# Substitutions in a minibinder against an Alistipes GH18 protein

The target was a GH18 domain-containing protein from Alistipes sp. An66, possibly just one domain of it. The site comprised a strand, a short helix and neighbouring loops.

Target sequence: MITSCAKDAMEPQVDAAVVSTTRAYGDKTPKVMAYIEVNDTNPLNAMLYRMDGEPFIDIVTIFAANIRANGTEPQLWLNDNVTKILVPDAGSTTTGHYKYVQPIRQDGGKVLMTILGDHQRVGVANLTEANQEKFAEILAWAVEEYQLDGIDFDDVHI

Starting binder, 65 residues: LPENAKAKAYQEGEYLYVEIYDADDPDLIYETFKLELPLPDITVEVEYDDDNEMILKVTFNSKIL

Backbone model:
Amino acid sequence: MITSCAKDAMEPQVDAAVVSTTRAYGDKTPKVMAYIEVNDTNPLNAMLYRMDGEPFIDIVTIFAANIRANGTEPQLWLNDNVTKILVPDAGSTTTGHYKYVQPIRQDGGKVLMTILGDHQRVGVANLTEANQEKFAEILAWAVEEYQLDGIDFDDVHI
Amino acid sequence: LPENAKAKAYQEGEYLYVEIYDADDPDLIYETFKLELPLPDITVEVEYDDDNEMILKVTFNSKIL
């Protein structure tokens, strides 16, 4: 059982397509962020903006989810339109984030979810330290669950 | 880009122009970008983050066509 000695060459294969075909965000100046009010606008419209065949918009923000109270603890709340953008139907791989987030990310864009405080009871700026940790865990879960690239905070708007 | 570079953005017709200029000599233009707008009813603001990097914030004002 003698195999060729090409085994050592296999480790670097992961990076080749990324280096040659994908631009890293943060290297471009100016960086372009689009705020998408999903009650009014389809997030995929961001992909229409092209300069020299490349995406002009680097970051798409889904505006917006809210922080709300659940008893004494913070809770992430999505209205129906945000839910449609982020949450697939049961068993579906063609709805929710599969339809509205993945195409943007596959095009090279980054997708964030904006957190808007309700201003009256619970907001990002007025959480206790313990509740800030709990909310950060909820946000980390949401980033993974909705296949996002991160979170955008906009607590100063209602 | 030089540390004193700033950006301004303006729309003429169905084009967005972004100019990178010298804050100490605004007539000195380092670079101009021109973008055709498939959906032209947008608002563009220039911001600078904590690391002084230039950010264009785009808001779409129109409903879906």

All structures and binding outcomes here were computed from predicted interfaces, not measured.

Initially, the binder's fifth strand paired with the target backbone from K31 to Y35, and binder F60 nestled among target I36, A46, Y49 and I57. Each candidate made substitutions in the baseline, the best binder so far, and was compared with it.

## 1. L39->I

Per the model, L39->I probably did not alter affinity. Binder loop residue L39 had packed against target N45 and L48, with a backbone hydrogen bond to Y49. Isoleucine held no steady contact, but the pose shifted and binder V18 reached target F56, perhaps compensating. The baseline stood.

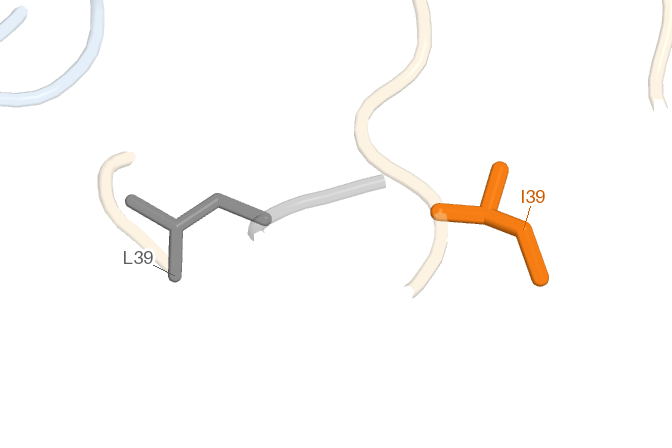
L39->I, with the old binder overlaid on the new pose: old side chain gray, new orange, and no target residue (blue in these close-ups) near enough to draw. These views use one predicted model apiece and draw its polar contacts as dashes; the text follows the consensus of the predictions, so the two can differ.

## 2. L28->D + I42->L

One would expect the L28->D + I42->L variant to bind more tightly, and it became the baseline. Binder loop position 28 made no steady contact either way. Where I42 had only grazed target Y49, leucine packed against it. Its different branching may have suited the aromatic ring, though neither substitution was tested alone.

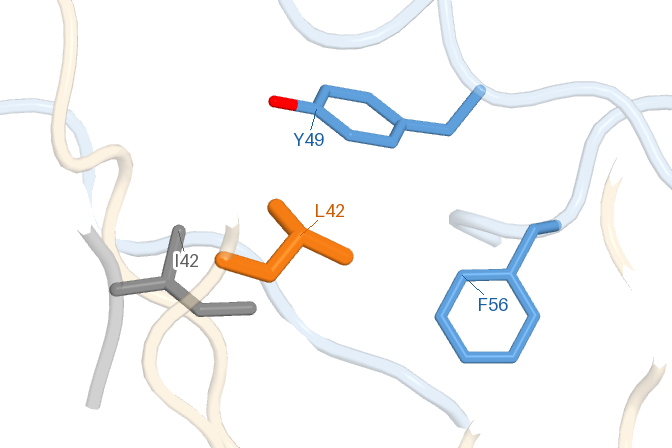
I42->L beside target Y49 and F56.

## 3. L1->Q + L56->W

Given L1->Q + L56->W, the model expected greatly diminished binding, and both were dropped. Binder L1 had no steady contact, whereas L56 packed against target V32 and shared backbone hydrogen bonds with K31 and M33. The variant could not be placed reliably. Tryptophan may have crowded the paired strands, though the pair of substitutions left the cause uncertain.

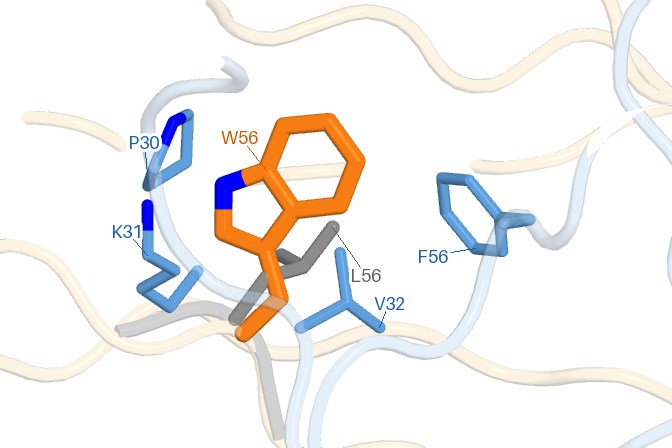
L56->W overlaid on the earlier pose, near target P30, K31, V32 and F56.

## 4. L1->M + V58->K

The model said L1->M + V58->K severely weakened the interface, so the baseline stayed. Binder V58, also on the fifth strand, had rested against target V32 and A34 and paired with the M33 backbone. No trustworthy pose emerged. Burying lysine's charge seemed a likelier cause than altering the noncontacting first residue, but this was not isolated.

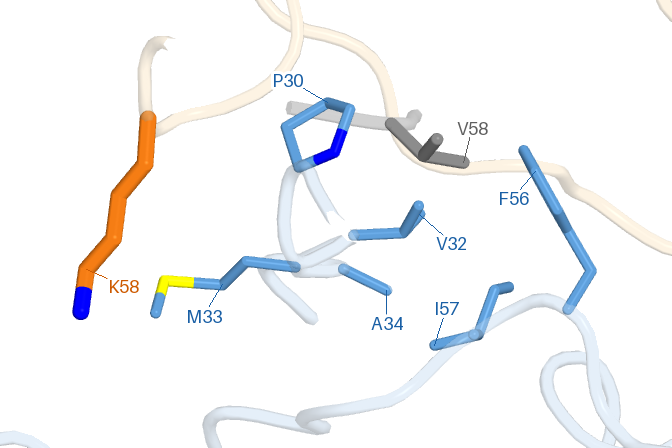
V58->K overlaid on the earlier pose, near target V32, M33, A34 and I57.

## 5. L56->K

Per the model, L56->K probably lowered affinity sharply, and it was discarded. Leucine's strand pairing and contact with target V32 gave way to an uncertain pose. This single substitution suggested that binder position 56 needed a nonpolar side chain, since a charge beside V32 would be costly to strip of water.

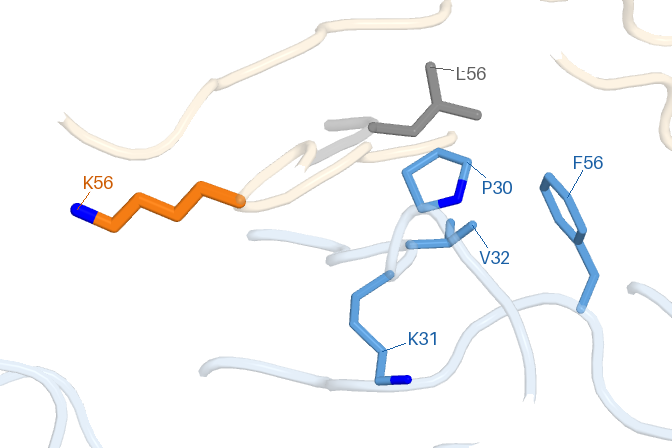
L56->K overlaid on the earlier pose, near target P30, K31, V32 and F56.

## 6. E36->D

One would expect the E36->D variant to bind more tightly, and it was carried forward. Binder loop residue E36 had packed against target R50 and hydrogen-bonded to the backbones of R50 and G53. Aspartate kept these, added packing against M51 and D52, and bonded to the D52 backbone. The shorter side chain apparently fitted this target loop more closely.

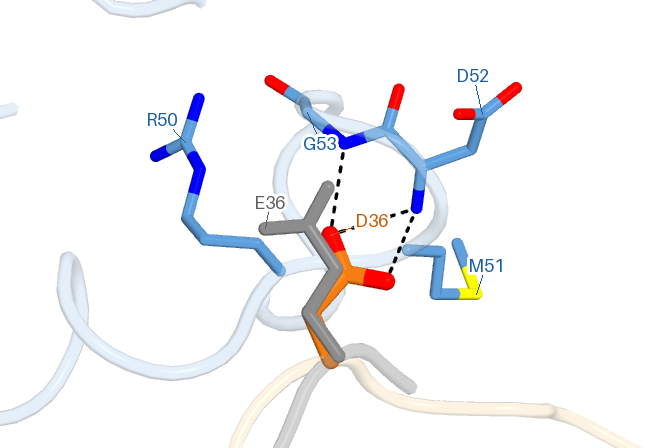
E36->D against target R50, M51, D52 and G53.

## 7. L37->E

Given L37->E, the model expected improved binding, making this the baseline. Neither residue at this binder loop position touched the target steadily. Elsewhere, binder L56 gained target P30, and binder I64 engaged target N45 and Y49. Glutamate may have suited an exposed position better, but any such effect was indirect.

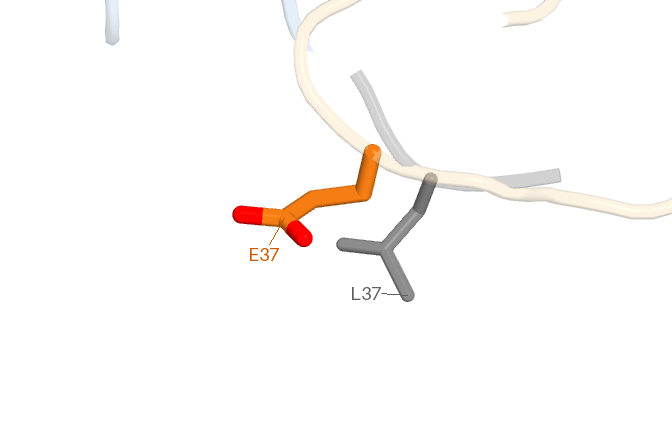
L37->E, with the old binder overlaid on the new pose and no target residue near enough to draw.

## 8. M54->I + I64->L

The model said M54->I + I64->L weakened the interface, and the pair was dropped. Binder strand position 54 kept target P30 and gained a backbone hydrogen bond with K31. Tail position 64 moved from target N45, L48 and Y49 to D40, T41 and N42. Binder L16, V18 and F33 also lost packing against target Y49 or F56. Either substitution could have been responsible.

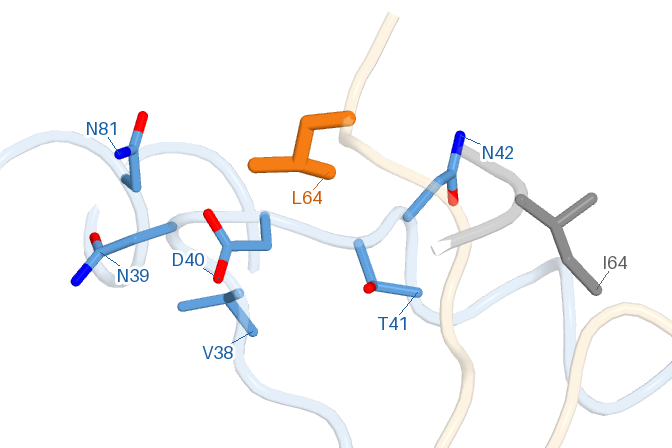
I64->L, with the old binder overlaid on the new pose, near target D40, T41 and N42.

## 9. M54->I

Per the model, M54->I alone probably lowered affinity, so methionine stayed. Isoleucine again kept target P30 and added the K31 bond, while binder L16 lost target Y49, and binder V18 and F33 lost target F56. Branching near the backbone may have shifted the binder's sheet, costing more in packing than the hydrogen bond returned.

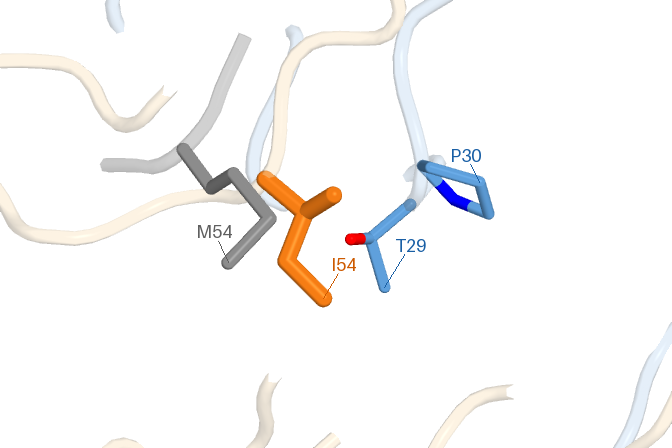
M54->I beside target T29 and P30.

## 10. L56->F

One would expect the L56->F variant to bind more weakly, and it was not kept. Phenylalanine preserved leucine's packing against target P30 and V32, and its strand pairing. However, binder V58 lost target I57, and binder F60 lost target A34. Being nonpolar was apparently insufficient: extra bulk seemed to unsettle the neighbours, as tryptophan might have done.

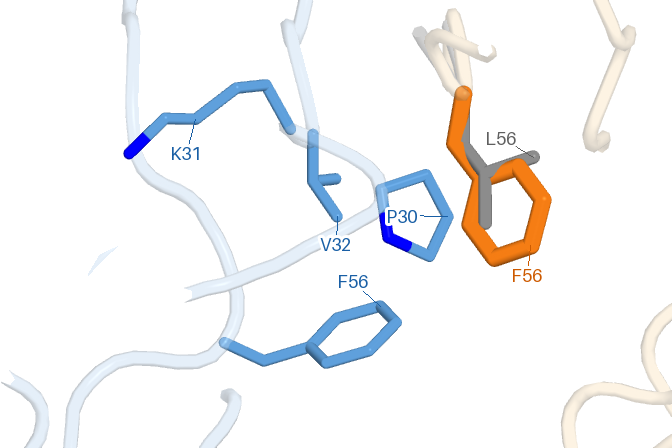
L56->F among target P30, K31, V32 and F56.

## 11. I64->L

Given I64->L alone, the model expected essentially unaltered binding, and the baseline stood. Leucine retained the backbone hydrogen bond to target N45 and packing against L48, but lost Y49. That contact seemed dispensable, which pointed to M54->I as the liability in candidate 8.

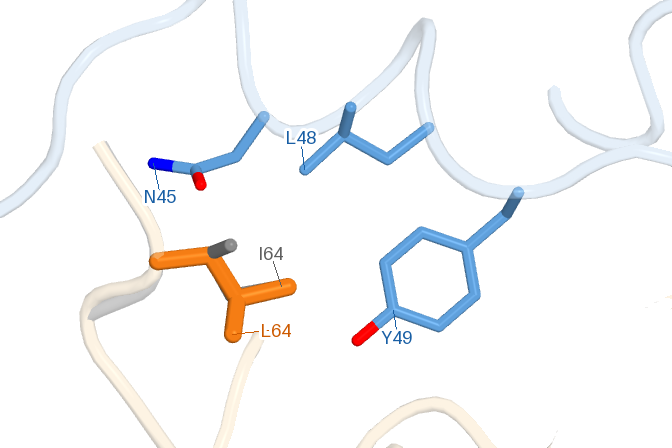
I64->L beside target N45, L48 and Y49.

## 12. D50->E

The model said D50->E left the interface about as strong, and it was not adopted. Neither acidic residue at this binder loop position made steady target contact. Binder I64 lost its backbone hydrogen bond to target N45, with little apparent cost.

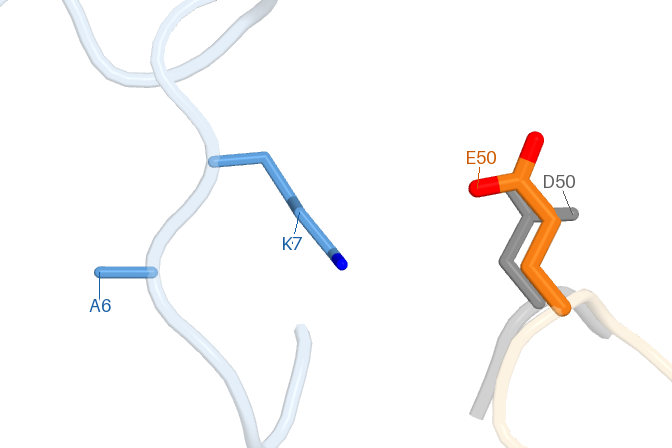
D50->E with target A6 and K7.

## 13. L35->M + D41->Q

Per the model, L35->M + D41->Q probably did not alter affinity, so neither was kept. On the binder's third strand, methionine preserved leucine's packing against target Y49 and F56 but lost R50. Loop position 41 only brushed target Y49 either way. Keeping nonpolar contact with the aromatic rings may have sufficed, even as binder K63 and I64 lost packing.

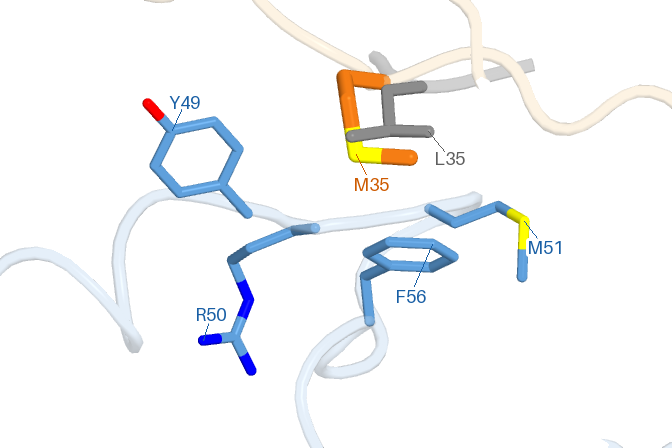
L35->M among target Y49, R50, M51 and F56.

## 14. L1->Q + A9->S

One would expect the L1->Q + A9->S variant to bind more tightly, and it became the baseline. Neither the binder's first residue nor position 9, on its first strand, made steady contact before or after. Binder K57 gained a hydrogen bond to target Y35, but the contacts did not explain how, or which substitution mattered. Glutamine's tolerance here further implicated L56->W in candidate 3.

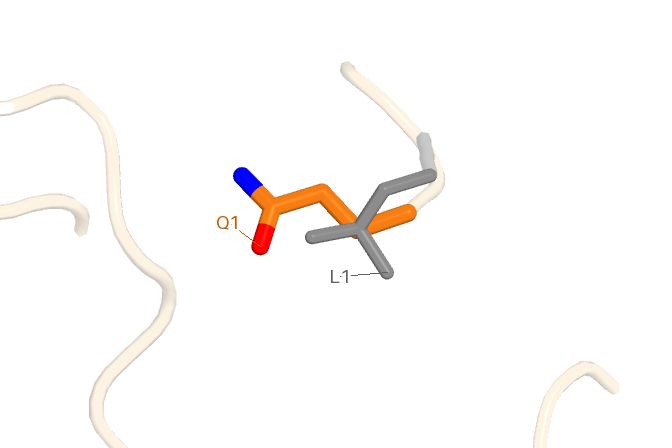
L1->Q, with no target residue near enough to draw.

## 15. K57->M + I64->V

Given K57->M + I64->V, the model expected much the same binding, and the baseline remained. Methionine packed against target M33 and Y35, as lysine's hydrocarbon stem had, but lacked the Y35 hydrogen bond. Valine kept target L48, lost Y49 and made a backbone bond to N45. These differences were either minor or offsetting.

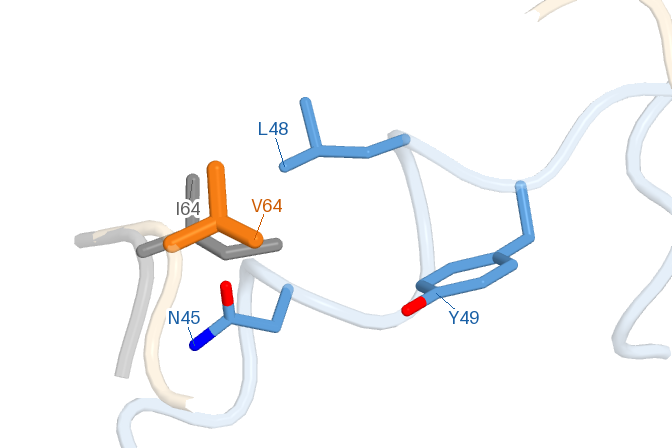
I64->V beside target N45, L48 and Y49.

## 16. F33->M

The model said F33->M left the interface's strength intact, so phenylalanine stayed. On the binder's third strand, F33 had packed against target P30, M51 and F56. Methionine lost only P30, suggesting that an aromatic ring was unnecessary.

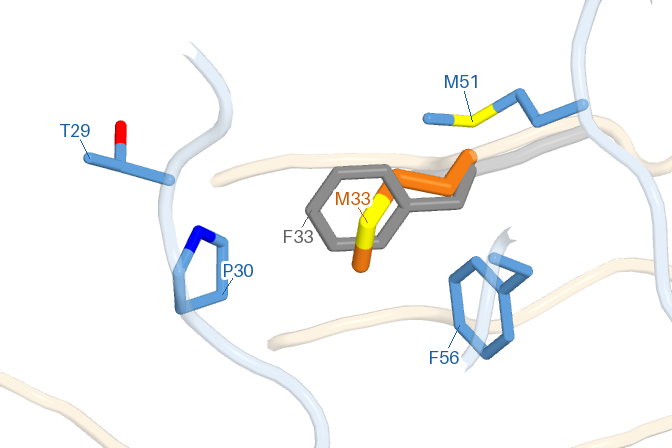
F33->M near target P30, M51 and F56.

## 17. F33->H

Per the model, F33->H probably did not change affinity, and it was set aside. Histidine likewise kept target M51 and F56 without P30, which binder I20 also lost. The position apparently tolerated some polarity.

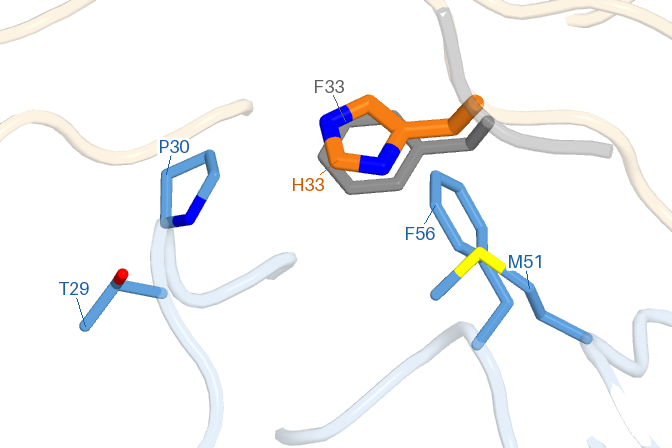
F33->H near target P30, M51 and F56.

## 18. F33->I + D49->E

One would expect the F33->I + D49->E variant to bind about as tightly, leaving the baseline unchanged. Isoleucine also held target M51 and F56 and lost P30, while binder strand position 49 remained without steady contact. Binder L35 exchanged target R50 for M51. Covering this patch seemed to matter more than exact shape at position 33.

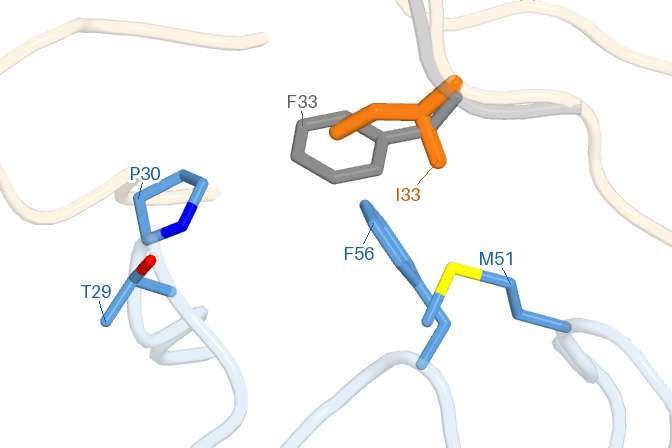
F33->I near target P30, M51 and F56.

## What the predictions favored

The best design was candidate 14, carrying L1->Q + A9->S + L28->D + E36->D + L37->E + I42->L. Its interface was confidently modelled, and its predicted binding far exceeded that of the starting binder.

Final binder: QPENAKAKSYQEGEYLYVEIYDADDPDDIYETFKLDEPLPDLTVEVEYDDDNEMILKVTFNSKIL

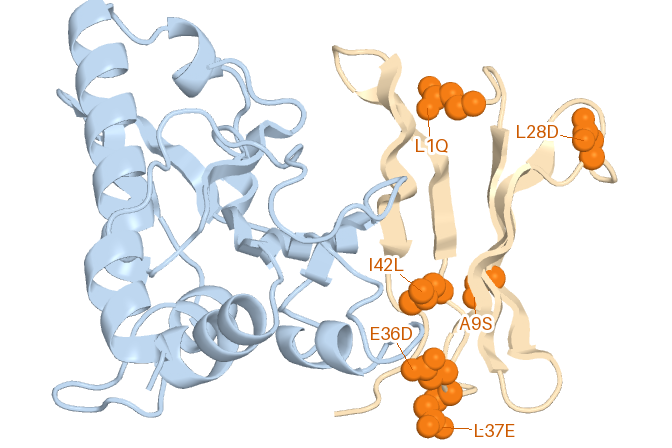
The final complex, with the target pale blue, the binder pale orange and side chains differing from the start as orange spheres.

The predictions favored a binder strand paired with target K31 to Y35, carrying compact nonpolar side chains: leucine at 56 and, less certainly, valine at 58. Methionine was preferred to isoleucine at 54. Binder F60 made extensive contacts but was never varied.

Target Y49 and F56 were covered by nonpolar binder residues, including L16, V18, L35 and L42. At binder position 36, aspartate suited the target's R50 to G53 loop, despite the nearby like charge of D52. Binder positions 33 and 64 were forgiving, and polar residues at noncontacting positions 1, 9, 28 and 37 accompanied predicted gains.

The predictions argued against charge or aromatic bulk at binder position 56, probably against charge at 58, and against trading packing on the target's aromatic residues for an extra backbone hydrogen bond.